Fitting a minibinder to a bacterial START domain protein

The surface this binder covers is mostly hydrophobic. A helical stretch of the target displays phenylalanine, isoleucine, leucine and methionine side chains, bordered by strand and loop residues that include a pair of arginines. The target is a bacterial coenzyme Q-binding protein COQ10 START domain-containing protein, and the binder is a helical miniprotein of 91 residues.

Target sequence: MHKTNSIIMQAPKMAIFETAANLELWPKILPHYRYIHYLDRSPNCNVVVMAAKRSGIPISWTSEQVIDAEKVEIRFHHLKAFTKGMRVVWTFHDTPGGIRVEIMHDLQFRMKFLAPIADMIIGGFFIHNIANKTLRCMKAYVEARANKVAA

Starting binder: ESKLIRLFKLVIKMFKIVKGDDEEVQDFIELIQALLESLEKYDDEEIKKFFSAKDQAKLAQWAINAADEDDDEDNEEKKEVKKELEELLKQ

Predicted starting complex, target first:
Amino acid sequence: MHKTNSIIMQAPKMAIFETAANLELWPKILPHYRYIHYLDRSPNCNVVVMAAKRSGIPISWTSEQVIDAEKVEIRFHHLKAFTKGMRVVWTFHDTPGGIRVEIMHDLQFRMKFLAPIADMIIGGFFIHNIANKTLRCMKAYVEARANKVAA
Amino acid sequence: ESKLIRLFKLVIKMFKIVKGDDEEVQDFIELIQALLESLEKYDDEEIKKFFSAKDQAKLAQWAINAADEDDDEDNEEKKEVKKELEELLKQ
Repeated sequence: MHKTNSIIMQAPKMAIFETAANLELWPKILPHYRYIHYLDRSPNCNVVVMAAKRSGIPISWTSEQVIDAEKVEIRFHHLKAFTKGMRVVWTFHDTPGGIRVEIMHDLQFRMKFLAPIADMIIGGFFIHNIANKTLRCMKAYVEARANKVAA
Repeated sequence: ESKLIRLFKLVIKMFKIVKGDDEEVQDFIELIQALLESLEKYDDEEIKKFFSAKDQAKLAQWAINAADEDDDEDNEEKKEVKKELEELLKQ
């Protein structure tokens, strides 16, 4: 499974990056996130339980989060359960219209016969909806803050 | 009971029969069981918004293919679950 979601945000790149990296903020600005619970915390590397919902249907996962300020990237690696081994990368690209924020999800299943069904449920039903809503809500938040500062 | 709820129950049952001792399959079953519990409060019209008829047919066919790829031809429970999945495809 490989899935990419993106949106253009008209806000400073580092403001977007800092907002995306700060998982404590997520349940406060992303209505589909139920909670964030840190299992281990440091400035650039965290182990975190992330809980979201899709149309009232709950889902949660445990990830290692790496915040790479030099590359301006945020990376997640799923540690447990069916999505164990999933890699998630947030990247931030300058474009004439603003910053293109991209979320890439990559997961390979050992049992190949599971891949089509898992791709439909994990990739199509959960990831597509949750990632797009995250991008839309974060765009609204960071652009509103940028407009107040620039005006 | 909605068609999708019955479908998920049959999918869980089939994978338990075919690959029930595999750790990745057990994790998949746990995911589907959690999804099933959340979906049981919805009726068929609501569930169609989540999983189309085409998605449901794909799911049924995948479970049938898993049964066909399994070499335990004498498993009566597997044969029965496969028949029920085939009946769902005709609806």

All structures and outcomes here are computed predictions, untested by experiment. Each design is made from the best one so far, called the parent sequence, and compared with it.

Problem: What happens when the binder takes two edits, Asp22 to Leu in the loop before helix 2 and Phe28 to Val within that helix?

Solution: The design ranks far lower, and no reliable bound arrangement emerges. In the parent sequence, Asp22 forms a salt bridge with target Arg110, while Phe28 rests against target Phe82, Leu114 and Ile117. Losing the charge, the large ring or both could be responsible.

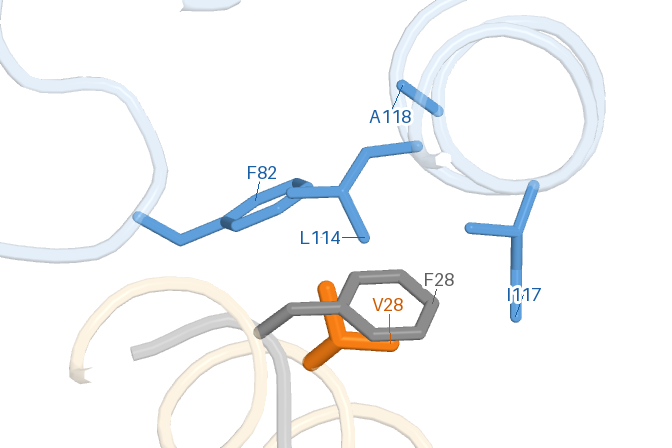
Binder Phe28 to Val, with the old side chain in gray, the new one in orange, and target Phe82, Leu114, Ile117 and Ala118 in blue. In every panel, a dashed line is a polar contact in that particular model; a bond that most other predictions lack is treated as absent in the text.

Problem: How does Glu24 to Leu, in binder helix 2, fare?

Solution: Predicted affinity falls. Glutamate lies against target Phe82, Phe109 and Leu114 and hydrogen-bonds to the backbone of Arg110 and Met111. Leucine still touches those last two, but its side chain cannot accept hydrogen bonds, a likely cause of the drop. The binder's Asp22 salt bridge also disappears.

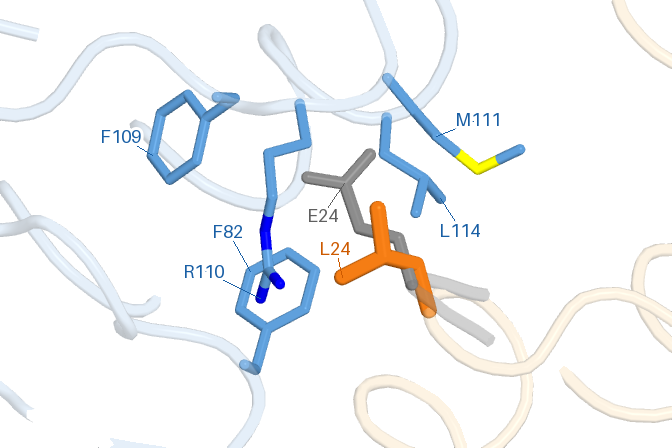
Binder Glu24 to Leu beside target Phe82, Arg110 and Met111.

Problem: What does Phe28 to Trp do in binder helix 2?

Solution: It is predicted to be very harmful, leaving the binder without a dependable placement. The bulkier indole may not fit where the phenyl ring sits among target Phe82, Leu114 and Ile117. That suggests a size preference, consistent with the earlier valine design, though that one carries a second edit.

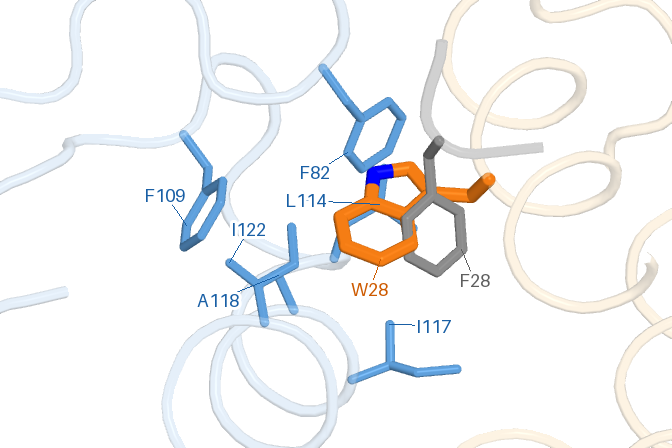
Binder Phe28 to Trp among target Phe82, Leu114, Ile117 and their neighbors.

Problem: Does Glu24 to Gly, in binder helix 2, help or hurt?

Solution: This design is predicted to bind far worse. Glycine only grazes target Phe82, and the hydrogen bonds to the target backbone vanish, along with the Asp22 salt bridge. A new bridge from binder Glu46 to target Arg54 does not compensate. Glycine probably costs more than leucine because it also gives up packing and can loosen a helix.

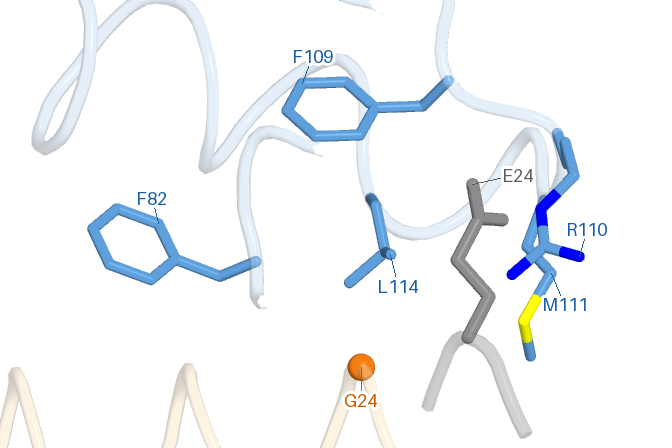
Binder Glu24 to Gly near target Phe82, Phe109, Arg110 and Met111.

Problem: Farther along binder helix 2, what comes of Leu35 to Val with Leu39 to Ser?

Solution: The pair underperforms in silico. Both leucines touch target Ile57. Valine keeps that contact and trades target Phe125 for Phe126, while serine finds no lasting partner. Binder Tyr42 also loses its hydrogen bond to the backbone of target Ser55. Thinner hydrophobic cover over Ile57 is a plausible cause, though the edits cannot be separated.

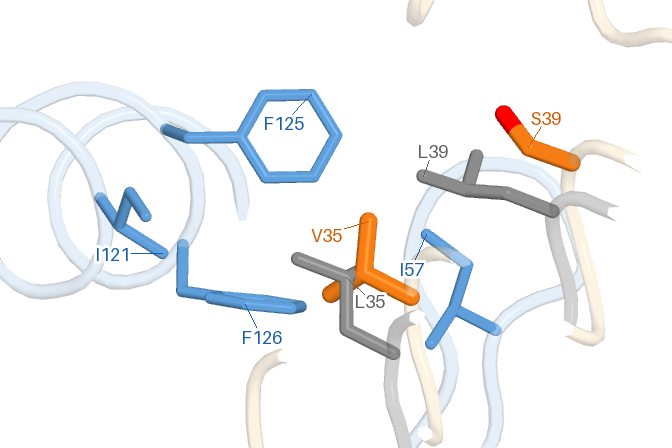
Binder Leu35 to Val and Leu39 to Ser, with target Ile57, Ile121, Phe125 and Phe126.

Problem: What is the effect of Phe51 to Asn, in the loop after binder helix 3?

Solution: Predicted affinity falls steeply, and the complex cannot be modelled with confidence. Phe51 normally meets target Phe125, and a small polar amide is probably a poor substitute in that aromatic pairing.

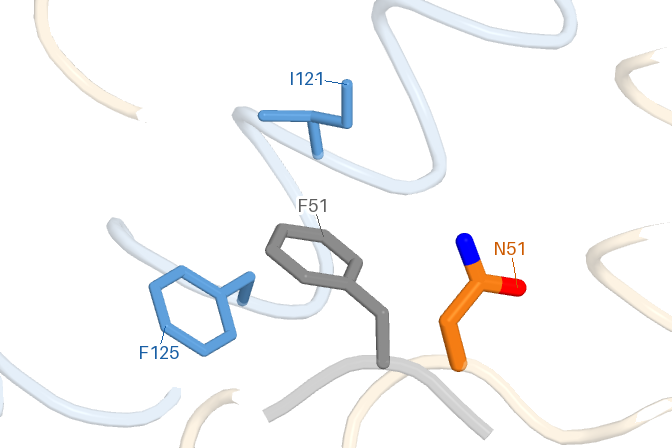
Binder Phe51 to Asn next to target Ile121 and Phe125.

Problem: How do Lys58 to Gln and Ala63 to Leu, both in binder helix 4, affect the design?

Solution: It ranks higher and becomes the parent sequence. Neither original residue holds a contact with the target. Now Leu63 reaches target Ile117 and Gln58 brushes Met120, which binder Trp62 also picks up. Broader coverage of the hydrophobic helix may explain the gain, with the credit belonging to the pair.

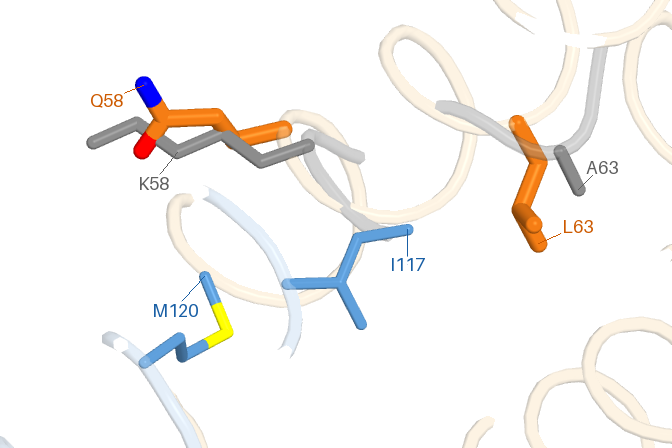
Binder Ala63 to Leu and Lys58 to Gln, with target Ile117 and Met120.

Problem: What follows from Phe15 to Tyr in binder helix 1, together with Leu63 to Phe in helix 4?

Solution: The design underperforms badly in silico. Tyrosine keeps the contacts with target Phe113, Leu114 and Ile117 and adds a hydrogen bond to the Phe113 backbone, while position 63 switches from target Ile117 to Phe113. Binder Lys19, Asp55 and Trp62 lose contacts as others form. The larger side chains may disturb the fit, but the contacts do not clearly explain so large a drop.

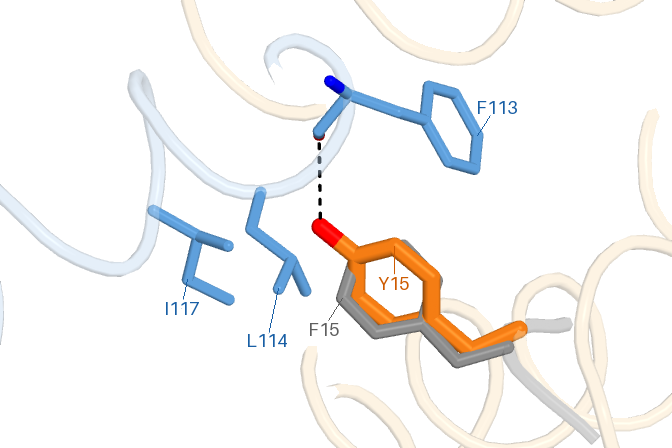
Binder Phe15 to Tyr beside target Phe113, Leu114 and Ile117.

Problem: Where does Val11 to Ile, in binder helix 1, leave the design?

Solution: Predicted affinity rises, and Ile11 joins Gln58 and Leu63 in the parent sequence. Neither valine nor isoleucine consistently touches the target here, although binder Gln58 now settles against target Met120. The extra carbon may improve the binder's internal packing, an indirect effect that the contacts cannot confirm.

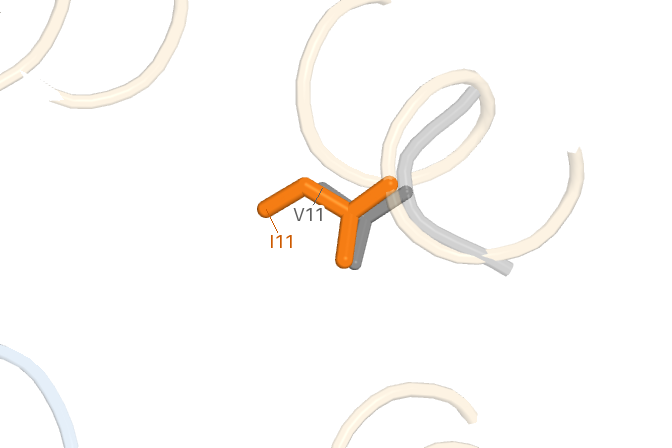
Binder Val11 to Ile, with no target residue near enough to show.

Problem: What about Glu24 to Asp with Val25 to Thr, in binder helix 2?

Solution: Together they are predicted to be very harmful. Aspartate forms a salt bridge with target Arg110 but loses glutamate's backbone hydrogen bonds, and binder Asp22 loses its own bridge. Position 25 skims target Met111 either way. Although the threonine may contribute, the pattern at position 24 suggests that reach matters as well as charge.

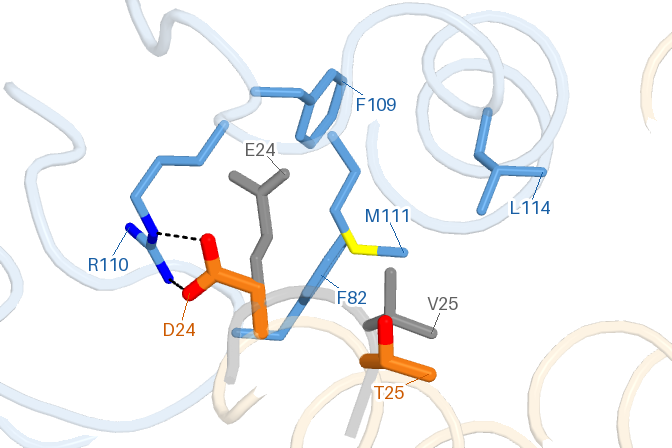
Binder Glu24 to Asp and Val25 to Thr near target Phe109, Arg110 and Met111.

Problem: How does the binder respond to Glu69 to Ala in helix 4?

Solution: The edit is predicted to be harmless, ranking about level, and is not carried forward. Glutamate makes only glancing contact with target Phe113, so alanine presumably gives up little by falling out of reach.

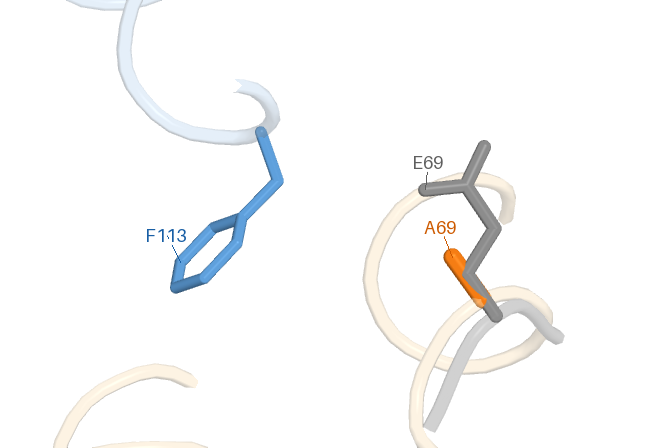
Binder Glu69 to Ala with target Phe113.

Problem: What does Phe51 to Val do in the loop after binder helix 3?

Solution: The design ranks much lower. In the current parent sequence, the ring spans target Met120 and Phe125. Valine retains only Phe125, and binder Leu35 loses target Ile57. Taken with the asparagine result, this suggests that the position needs size as well as hydrophobicity.

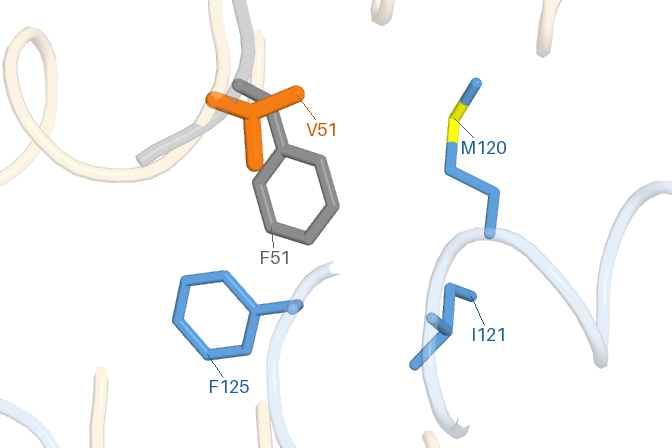
Binder Phe51 to Val beside target Met120, Ile121 and Phe125.

Problem: How does Ile5 to Gln in binder helix 1 fare alongside Tyr42 to Asp in the loop after helix 2?

Solution: Predicted affinity is about unchanged, and the parent sequence stays. Position 5 has no regular target partner before or after. Aspartate gives up tyrosine's hydrogen bond to target Ser55 and its contact with Ile57. The binder shifts, losing the Asp22 salt bridge but bringing Ile11, Phe15 and Val18 against target Ile117, Met111 and Leu114, respectively, which may offset the losses.

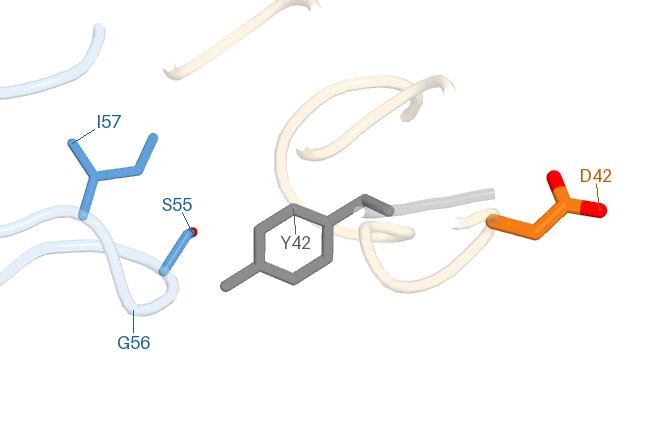
Binder Tyr42 to Asp near target Ser55, Gly56 and Ile57.

Problem: What results from Ser38 to Met in binder helix 2 plus Gln58 to Ile in helix 4?

Solution: The design is predicted to bind much worse. Methionine touches target Ile57 just as serine does, while isoleucine has less contact with Met120 than glutamine. Binder Trp62 loses target Met120 and Leu63 loses Ile117, despite gains elsewhere. Helix 4 may sit less well, but either edit could be the cause.

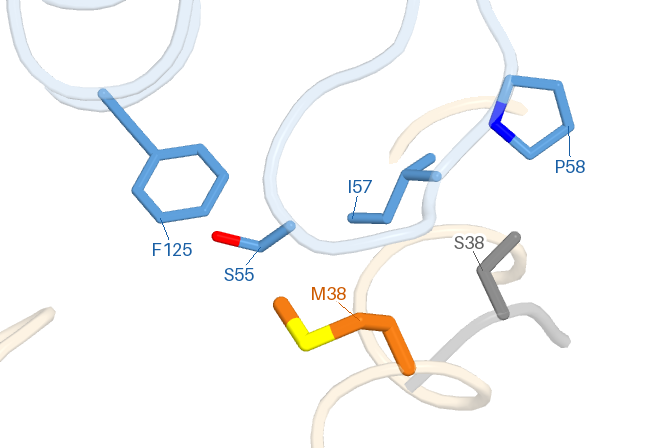
Binder Ser38 to Met with target Ser55, Ile57, Pro58 and Phe125.

Problem: What happens with Phe15 to Leu in binder helix 1 and Leu63 to Ala in helix 4?

Solution: The design ranks about the same, and neither edit is kept. Leu15 holds target Phe113 but lets go of Leu114 and Ile117, and Ala63 no longer reaches Ile117. Other binder residues may make up the difference: Ile11 meets target Ile117, Val25 meets Phe113, and Trp62 hydrogen-bonds to the Phe113 backbone.

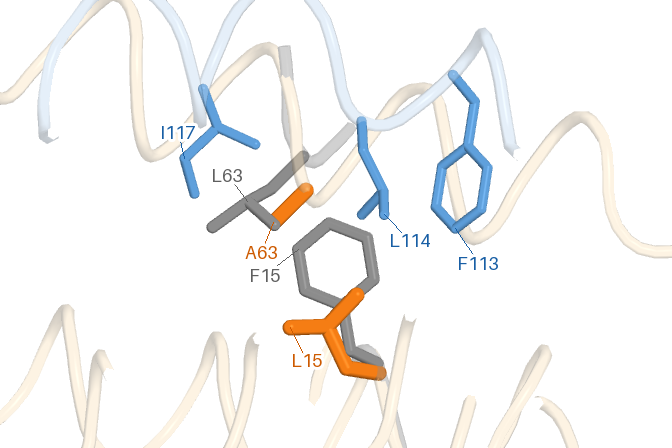
Binder Phe15 to Leu and Leu63 to Ala, with target Phe113, Leu114 and Ile117.

The best design overall carries Val11 to Ile, Lys58 to Gln and Ala63 to Leu. It outperforms the starting binder by a wide margin in silico, and its interface is predicted with confidence.

Final binder: ESKLIRLFKLIIKMFKIVKGDDEEVQDFIELIQALLESLEKYDDEEIKKFFSAKDQAQLAQWLINAADEDDDEDNEEKKEVKKELEELLKQ

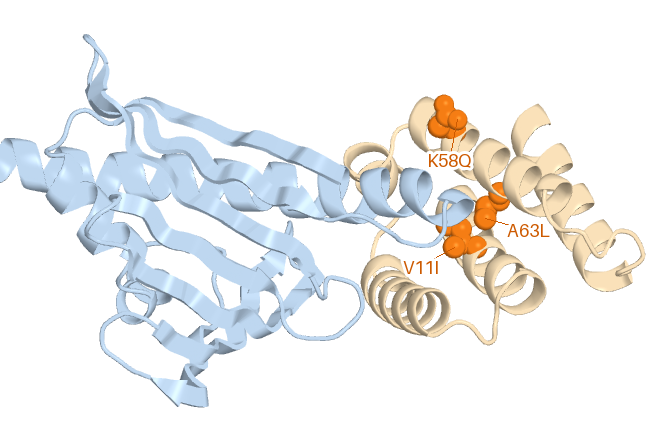
The final complex, with the target in pale blue, the binder in pale orange and the side chains that differ from the start as orange spheres.

For this target, the predictions favor a closely fitted hydrophobic face with a polar anchor at its edge. The anchor is binder Glu24, long enough to hydrogen-bond to the backbone of target Arg110 and Met111, with Asp22 beside it. The face relies on phenylalanine at binder position 28, against target Phe82, Leu114 and Ile117, and at position 51, against Met120 and Phe125. The binder's Gln58 and Leu63 are favored as a pair over target Met120 and Ile117, and Ile11 appears to help indirectly.

Binder position 69 tolerates alanine, while positions 5 and 42, and 15 and 63, tolerate certain paired edits, so even Leu63 is not indispensable. The predictions argue against shortening Glu24 or making it nonpolar, enlarging Phe28, shrinking Phe51, or trimming Leu35 and Leu39 together. They also disfavor the binder combinations Leu22 with Val28, Tyr15 with Phe63, and Met38 with Ile58.